# Changing a minibinder against ArtM

The target is the bacterial arginine transport ATP-binding protein ArtM.

Target sequence: MENAQYRLNIGMVFQSFNLFPHLTVLGNLLLAPRYHRLAPEAELKQQACELLHKVGMLEHAWKYPHQLSGGQQQRVAIARALMMRPQIMLFDEPTSALDPEKVNEVLQVIESLAHEGITMVIVTHEMNFCLQSL

Starting minibinder: PPADRVRWIPLELIRIEGGRETERLPYVTNVRSAARLRRVLQAVPEPLGQDFIVRVLDPDTFGVIDEFRVRVPRR

A model of the two together, with the target as the first chain:
Amino acid sequence: MENAQYRLNIGMVFQSFNLFPHLTVLGNLLLAPRYHRLAPEAELKQQACELLHKVGMLEHAWKYPHQLSGGQQQRVAIARALMMRPQIMLFDEPTSALDPEKVNEVLQVIESLAHEGITMVIVTHEMNFCLQSL
Amino acid sequence: PPADRVRWIPLELIRIEGGRETERLPYVTNVRSAARLRRVLQAVPEPLGQDFIVRVLDPDTFGVIDEFRVRVPRR
Repeated sequence: MENAQYRLNIGMVFQSFNLFPHLTVLGNLLLAPRYHRLAPEAELKQQACELLHKVGMLEHAWKYPHQLSGGQQQRVAIARALMMRPQIMLFDEPTSALDPEKVNEVLQVIESLAHEGITMVIVTHEMNFCLQSL
Repeated sequence: PPADRVRWIPLELIRIEGGRETERLPYVTNVRSAARLRRVLQAVPEPLGQDFIVRVLDPDTFGVIDEFRVRVPRR
């Protein structure tokens, strides 16, 4: 296995949200785990609802990406990445394209997930992560 | 207030090309082990480059407290 070092299951979250525009929020979360048959359908739907609740997007499960703010789309993108149960979450400038009032909502979700033990590496000029304990 | 706050560690990644520093990128991580951090960063997509220096910074002072080199094999 010459490429074993990239076999880590990495969840990716980008500055551009990259949600599928003709799928609902819930559809975006269910697409990959259905394709890979990670669990029975009822179990996948329950996991998706739990993750949407964690990121504050459960009430928007049937909306489409164009009906969401950038901050809402990013929180959906985070939940979508988590559906694949990654060992590591890699974020590439997760708040740089957001309105200032939405930045903190995304940072709070990231902080909450890190507190649950998810390993994270974040490319960001936003050093408030290190100062939030103040 | 949380009883056990996440400790974010600031990093500076310095891309090396032709023996010279070409780019500095700011990162934060909750990874505390240099060995684990090396493995995580080796999985990062190639746009960061194949040779870079990782500086681990003190979260209070931003002074360099550790430094190591990462080389990512091509293909």

All structures and binding effects here are computational predictions, with no experimental measurements behind them.

## R5I, V28I and T29N

With R5I, V28I and T29N, the binder is expected to be much weaker, and the starting design remains the reference. In that design, R5 hydrogen bonds to the backbone of target S133. On the binder's second strand, V28 pairs its backbone with target I122 and rests against F129, while T29 hydrogen bonds to the M120 backbone.

The variant has no reliable docked position. Disturbed strand pairing is a plausible cause, but the changes cannot be judged separately.

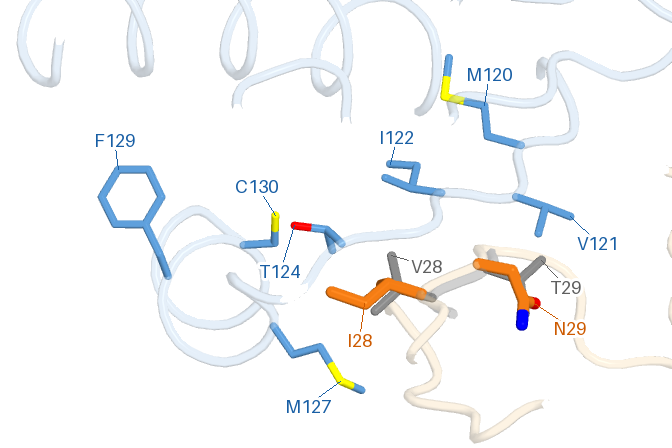
V28I and T29N near target M120, V121, I122 and F129, with old side chains in gray, new ones in orange and target residues in blue. Each close-up shows one of several predicted models, with close polar atoms joined by dashes; the discussion ignores those that don't recur across predictions.

## L25R and P45V

The modelled interaction gets stronger with L25R and P45V, and this variant becomes the reference. On the second strand, L25 has no lasting contact, whereas the long, positive arginine forms a salt bridge with target D92. In the helix, V45 gives up the proline's contact with target M12. The charge pair is the likelier source of the gain, though removing a helical proline could also help.

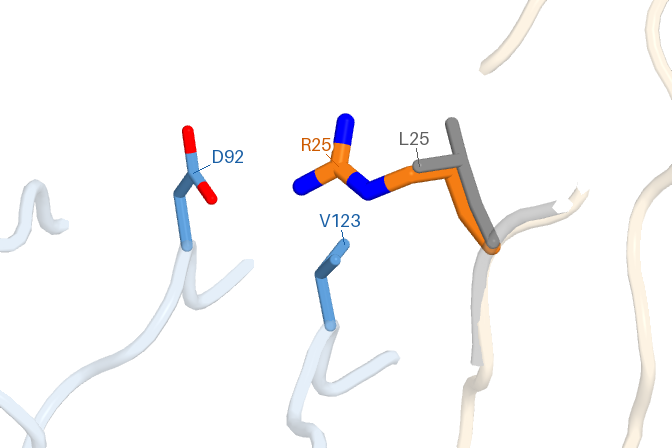
L25R beside target D92 and V123.

## W8Y

W8Y is computed to be unfavorable and is not kept. From a binder loop, W8 lies against target I110, A114, M120, I122 and F129 and hydrogen bonds to E111. Tyrosine holds on to only I122 and F129. Its smaller ring probably covers too little of this hydrophobic patch, and its hydroxyl does not replace the bond to E111.

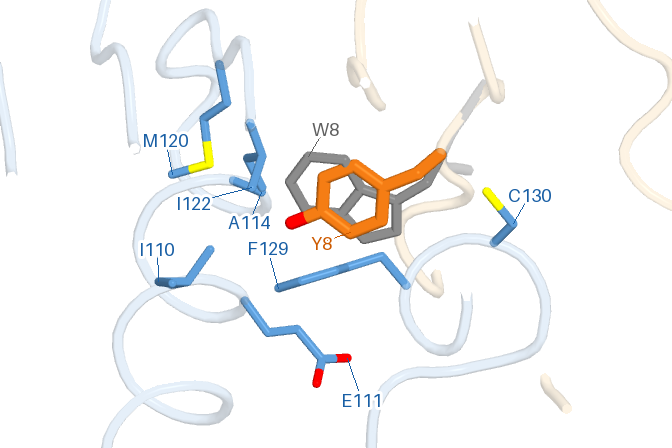
W8Y among target I110, E111, A114, M120, I122 and F129.

## P47F

P47F improves the modelled interface and joins the reference. The proline, in the binder's helix, has no steady partner, while phenylalanine reaches target I10, M12 and L90. A large nonpolar ring suits these greasy strand residues, and burying them probably drives the gain. Other binder residues settle in too: L48 against target L90, R25 against V123 and Y27 against I122.

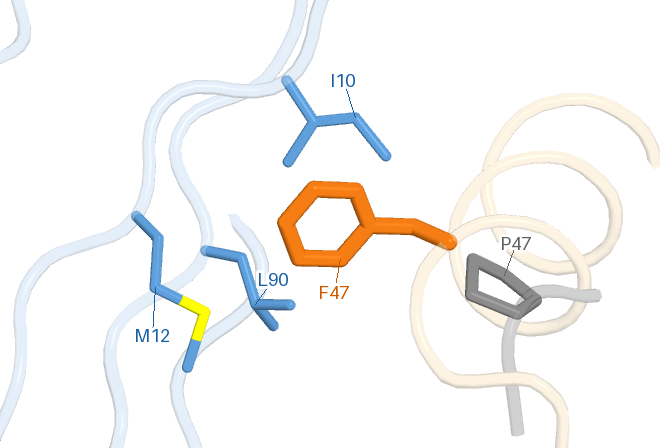
P47F with target I10, M12 and L90.

## S33D

S33D leaves predicted binding about the same, so the reference keeps serine. Neither side chain at this loop position makes sustained contact with the target, and the added negative charge apparently has nothing to act on.

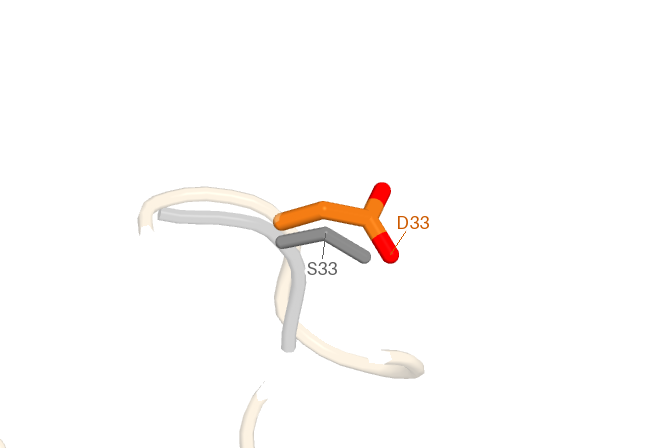
S33D, with no target residue close enough to draw.

## L13V, E46D and P73R

The variant with L13V, E46D and P73R is expected to be a stronger binder, and all three changes enter the reference. Position 13, on the first strand, stays out of contact. Shortening E46 in the helix removes a glancing touch with target R7, and R73, in the tail, only brushes target Y6. Binder Y27 loses its contact with target I122. These contacts do not explain the gain, and no one change can take the credit.

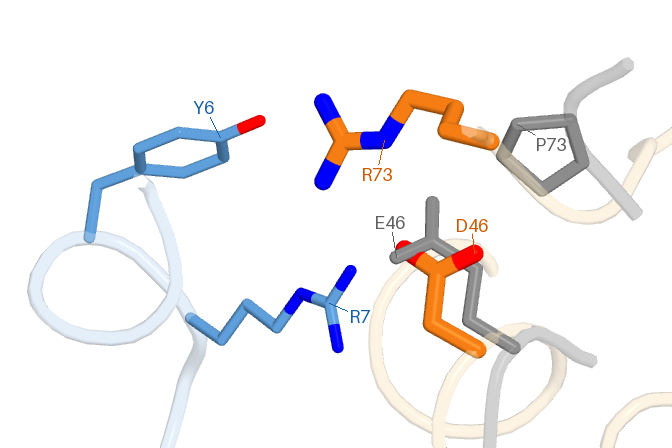
E46D and P73R near target Y6 and R7.

## V13P, A34P and R39E

The modelled interface deteriorates sharply with V13P, A34P and R39E, and all are dropped. None of these positions holds the target before or after. Elsewhere, binder R25 loses a salt bridge it makes with target E93 in the reference, R36 loses its hydrogen bond to T119, and V28 leaves T124.

The damage therefore looks indirect. Proline lacks a backbone NH and may distort the strand at 13 or the helix at 34, though the charge reversal at 39 could also contribute.

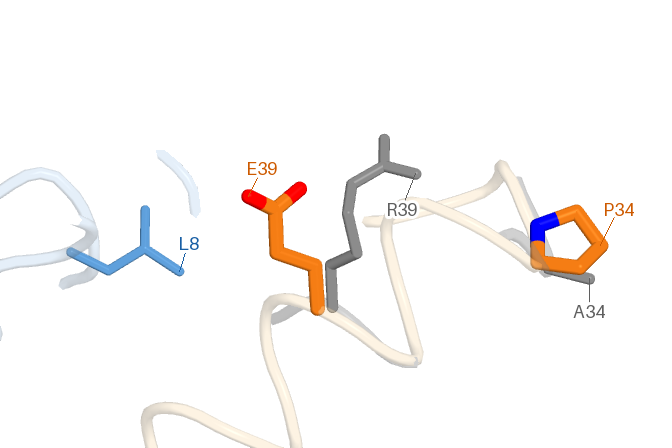
R39E and A34P, with target L8.

## R5K

Swapping R5 for lysine has no clear effect on the modelled interaction, and arginine stays. In the current reference, this loop residue no longer has a stable partner. Lysine preserves the charge and only grazes target E111 and S133.

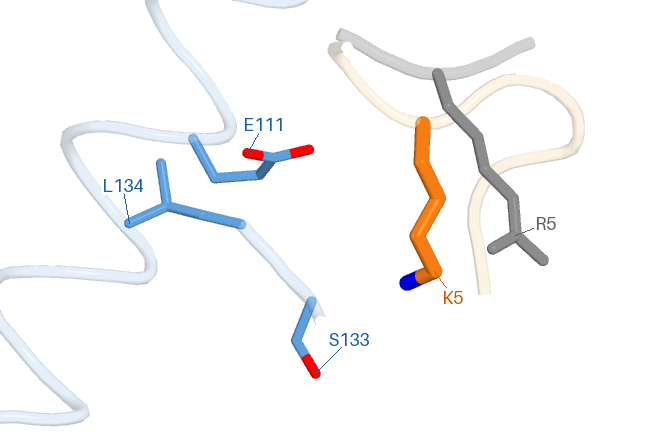
R5K near target E111, S133 and L134.

## R25Y, Q42N and F47P

Together, R25Y, Q42N and F47P are computed to be strongly unfavorable, so the reference stands. Uncharged Y25 loses the arginine's salt bridges with target D92 and E93, along with its contact with V123. Restoring proline at 47 uncovers target I10, M12 and L90, and binder L48 also lets go of L90. Position 42 is out of contact either way.

The loss at 47 agrees with the earlier gain from P47F alone, and the missing salt bridges probably add to it.

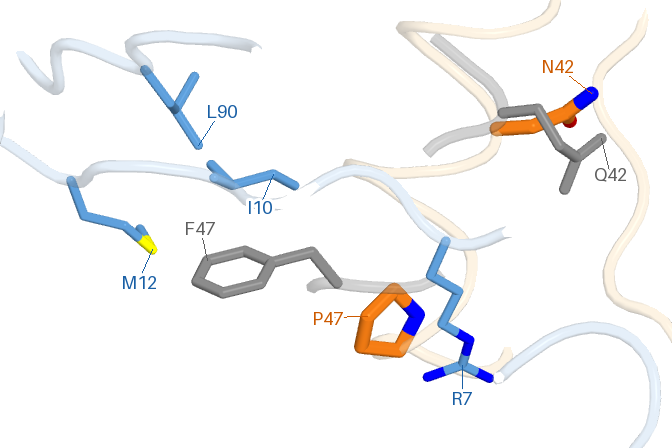
F47P and Q42N, with target R7, I10, M12 and L90.

## D4E, R5N and V6M

Predicted binding holds roughly steady with D4E, R5N and V6M, which are not adopted. In the binder's N-terminal loop, E4 loses a faint touch with target H115, and position 5 remains free. V6 sits against target A114 and H115, while methionine keeps just H115. This edge of the interface seems tolerant.

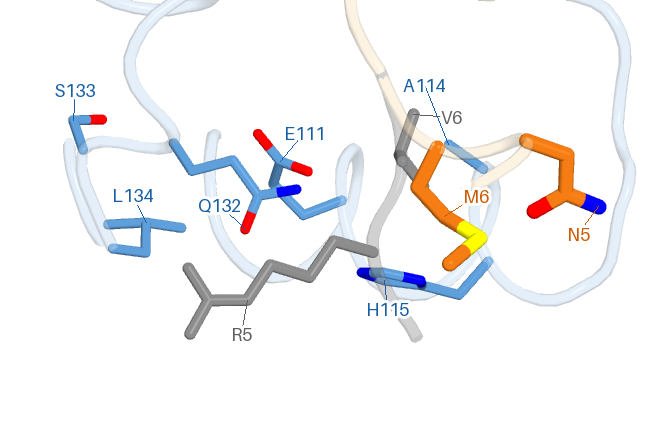
V6M and R5N near target E111, A114, H115 and S133.

## P26F and V40L

P26F with V40L makes the modelled interaction weaker, and neither is retained. Binder P26 pairs its backbone with target T124 and nestles against H125. F26 instead lies over V121 and V123, while R25 takes over the backbone bond to T124 and Y27 pairs with I122. The binder strand appears to have slipped by one residue.

In that pose, R25 loses its salt bridges with target D92 and E93, and P10 leaves C130. The slip probably costs more than L40, in the helix, gains by adding target V121 to its contacts with I88 and T119.

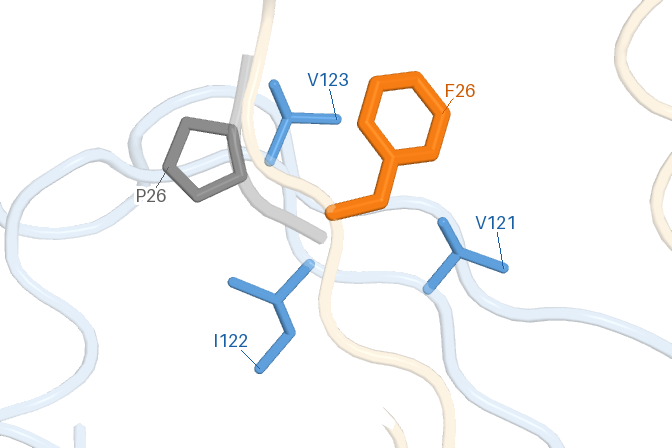
P26F near target V121, I122 and V123, with the old binder laid onto the new pose.

## P59E, F62L and R75L

The combination of P59E, F62L and R75L is computed to be about neutral and is set aside. Loop position 59 stays clear of the target. F62, also in a loop, touches target M127 and C130, and the smaller leucine retains M127. At the C-terminus, L75 trades slight contacts with target N3 and Y6 for one with R7. Binder V6 gains a backbone hydrogen bond to target E111. An aromatic ring seems optional at 62, at least in this combination.

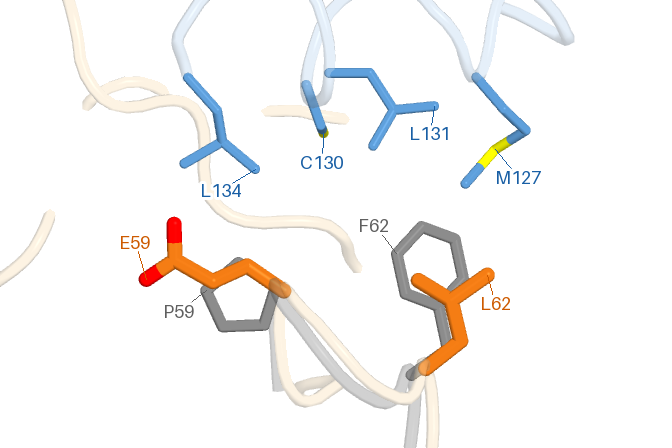
F62L and P59E, with target M127, C130, L131 and L134.

## V31F, A43L and V44A

A much weaker binder is expected from V31F, A43L and V44A, so none goes forward. In the loop after the second strand, V31 only skims target T119, whereas phenylalanine presses against I88, T119 and V121. In the helix, L43 reaches target L8, but A44 nearly loses the valine's contact with L90.

Meanwhile, binder W8 loses its hydrogen bond to target E111, R25 leaves V123 and V28 leaves T124. The added bulk may push the binder out of position, or trimming V44 may remove needed support. Either way, the new hydrophobic contacts do not make up for the losses.

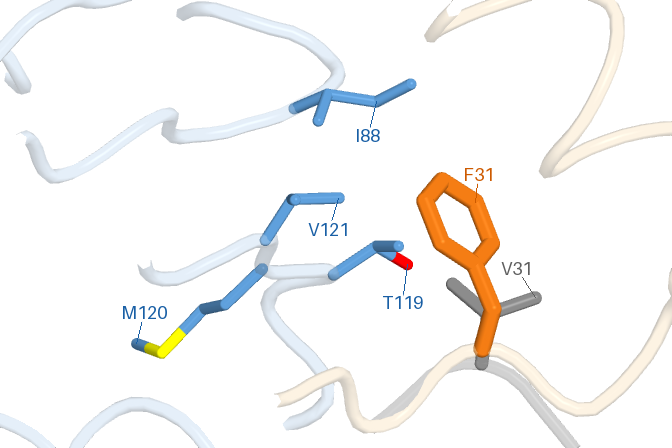
V31F against target I88, T119, M120 and V121.

## D4E and R75M

The modelled interface is no better or worse with D4E and R75M, and the reference is unchanged. E4 makes a backbone hydrogen bond with target H115, which the aspartate only brushes. M75 gives up the arginine's light contacts with target N3 and Y6. Both lie at the chain's ends, where mobility may limit what a contact is worth.

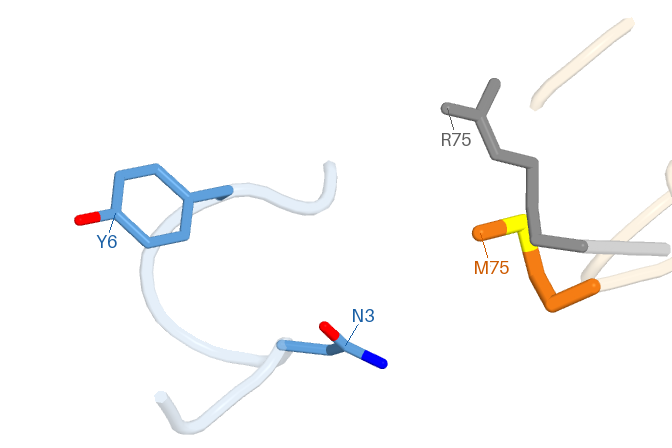
R75M near target N3 and Y6.

## A3R

A3R makes little difference to predicted binding and is left out. Like alanine, arginine finds no steady partner from this N-terminal position. A positive charge presumably needs an acidic target residue within reach to be useful, as R25 has.

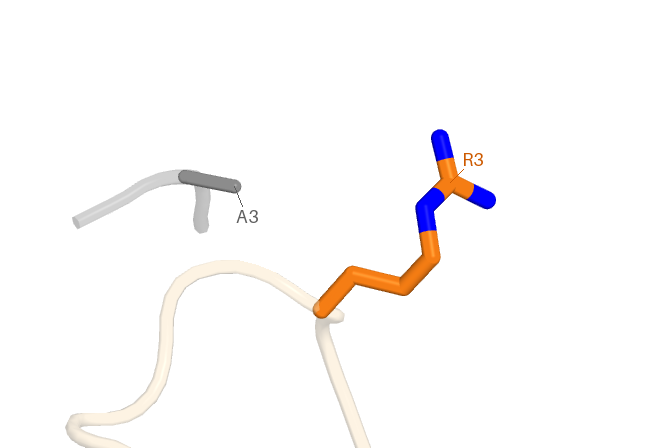
A3R, with the old binder laid onto the new pose and no target residue close enough to draw.

## P26A, Y27A and R75E

With P26A, Y27A and R75E, the modelled interaction stays at about the same strength, and the reference is retained. A26 preserves the backbone bond to target T124, and its side chain meets M127 instead of T124 and H125. A27 still touches target V123 but loses V121, and E75 has no lasting contact. Binder V28 leaves target T124, while V6 gains a backbone bond to E111.

Tolerating the loss of two rings suggests that this stretch depends more on backbone pairing than on side-chain size.

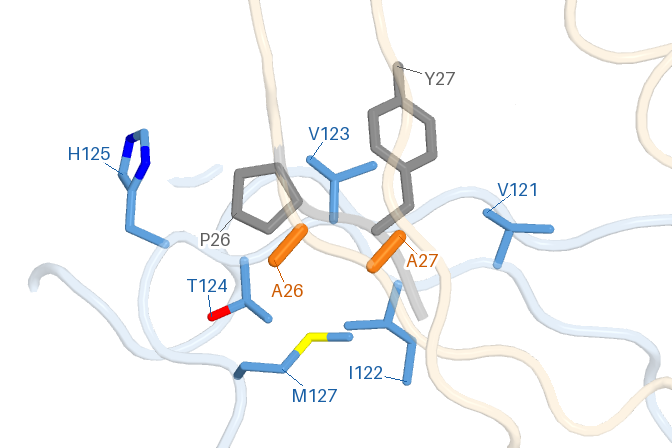
P26A and Y27A along target V121 to H125, with M127.

## D4S

D4S is computed to be essentially neutral, so aspartate stays. Serine removes both the negative charge and the marginal contact with target H115, neither of which appears to matter much in this loop.

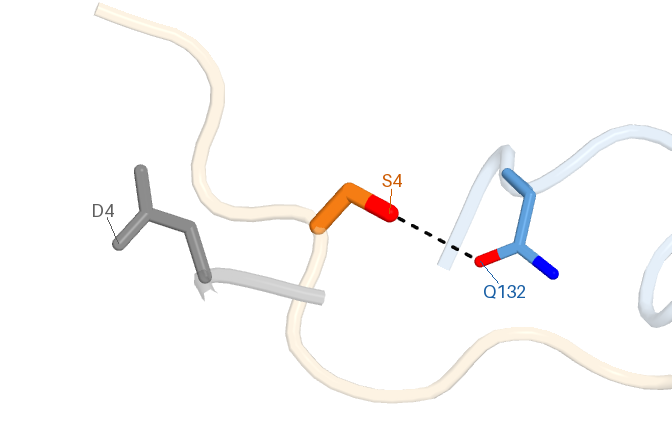
D4S near target Q132, with the old binder laid onto the new pose.

## R75N

Predicted binding hardly moves with R75N, which is not carried forward. The short, neutral asparagine loses the arginine's fleeting contacts with target N3 and Y6. As in the other variants at 75, the binder's last residue seems to contribute little.

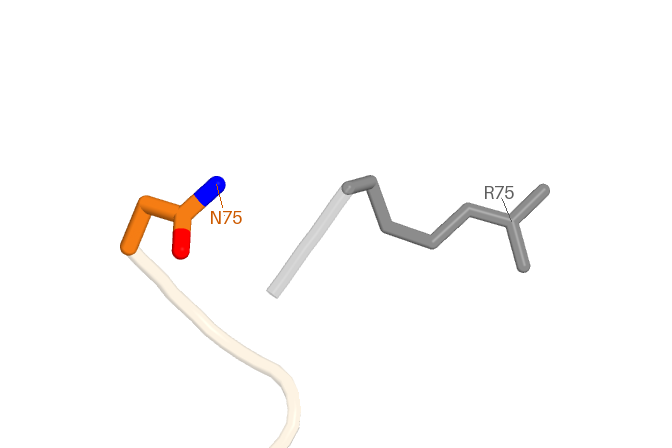
R75N, with the old binder laid onto the new pose and no target residue close enough to draw.

## P26T and Y27I

The modelled interface deteriorates with P26T and Y27I, and both are discarded. T26 keeps the backbone bond and side-chain contact with target T124 but exchanges H125 for M127. I27 covers target V121 and V123, as tyrosine does. Binder V28 leaves T124, although that also happens in the neutral alanine variant.

The contacts offer no clear explanation. Two adjacent side chains that branch close to the backbone may fit less comfortably here than alanines.

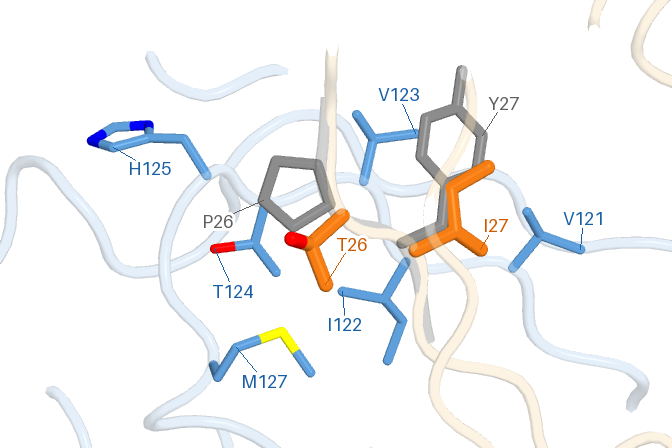
P26T and Y27I along target V121 to H125, with M127.

## The final design

The best design is the reference carrying L13V, L25R, P45V, E46D, P47F and P73R. It is expected to be a much stronger binder than the starting design, and its interface is predicted with confidence.

Final minibinder: PPADRVRWIPLEVIRIEGGRETERRPYVTNVRSAARLRRVLQAVVDFLGQDFIVRVLDPDTFGVIDEFRVRVRRR

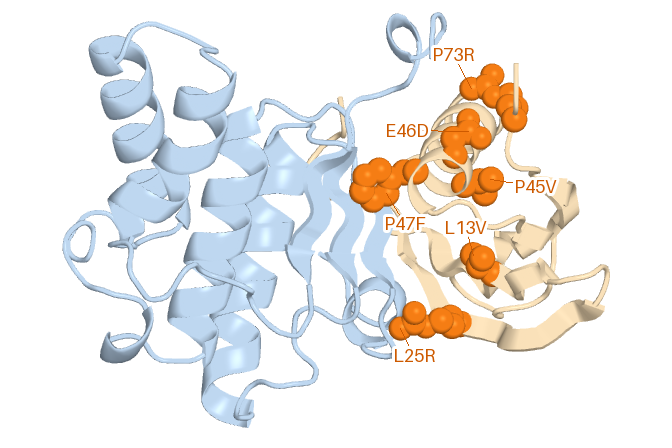
The whole final complex, with the target in pale blue, the binder in pale orange and side chains that differ from the start as orange spheres.

## What ArtM wants from a binder

The predictions favor a binder strand held in register along the target, with the backbones of binder 26 and 28 paired to target T124 and I122. Small, polar T29 and N30 extend the hydrogen bonding to the target backbone at M120 and I118. Proline at 26 and tyrosine at 27 fit, and alanines are tolerated, while the variants with phenylalanine or threonine at 26 fare worse.

Around that strand, the models favor tryptophan at binder position 8 for the hydrophobic patch beside target E111, and phenylalanine at 47 over I10, M12 and L90. Each is supported by a single-change variant. Arginine at 25, facing target D92 and E93, also looks valuable, though it is only changed alongside other residues. Aliphatic V40, V44 and L48 complete the helix's contact with target I88 and L90.

The predictions argue against shrinking W8, removing F47 or shifting the strand. Grouped changes also suggest caution with substitutions at 28 and 29, new prolines in the binder's strands or helix, and extra bulk at 31 and 43 combined with a smaller residue at 44. The changes tried at binder positions 3, 4, 33 and 75 offer little predicted gain.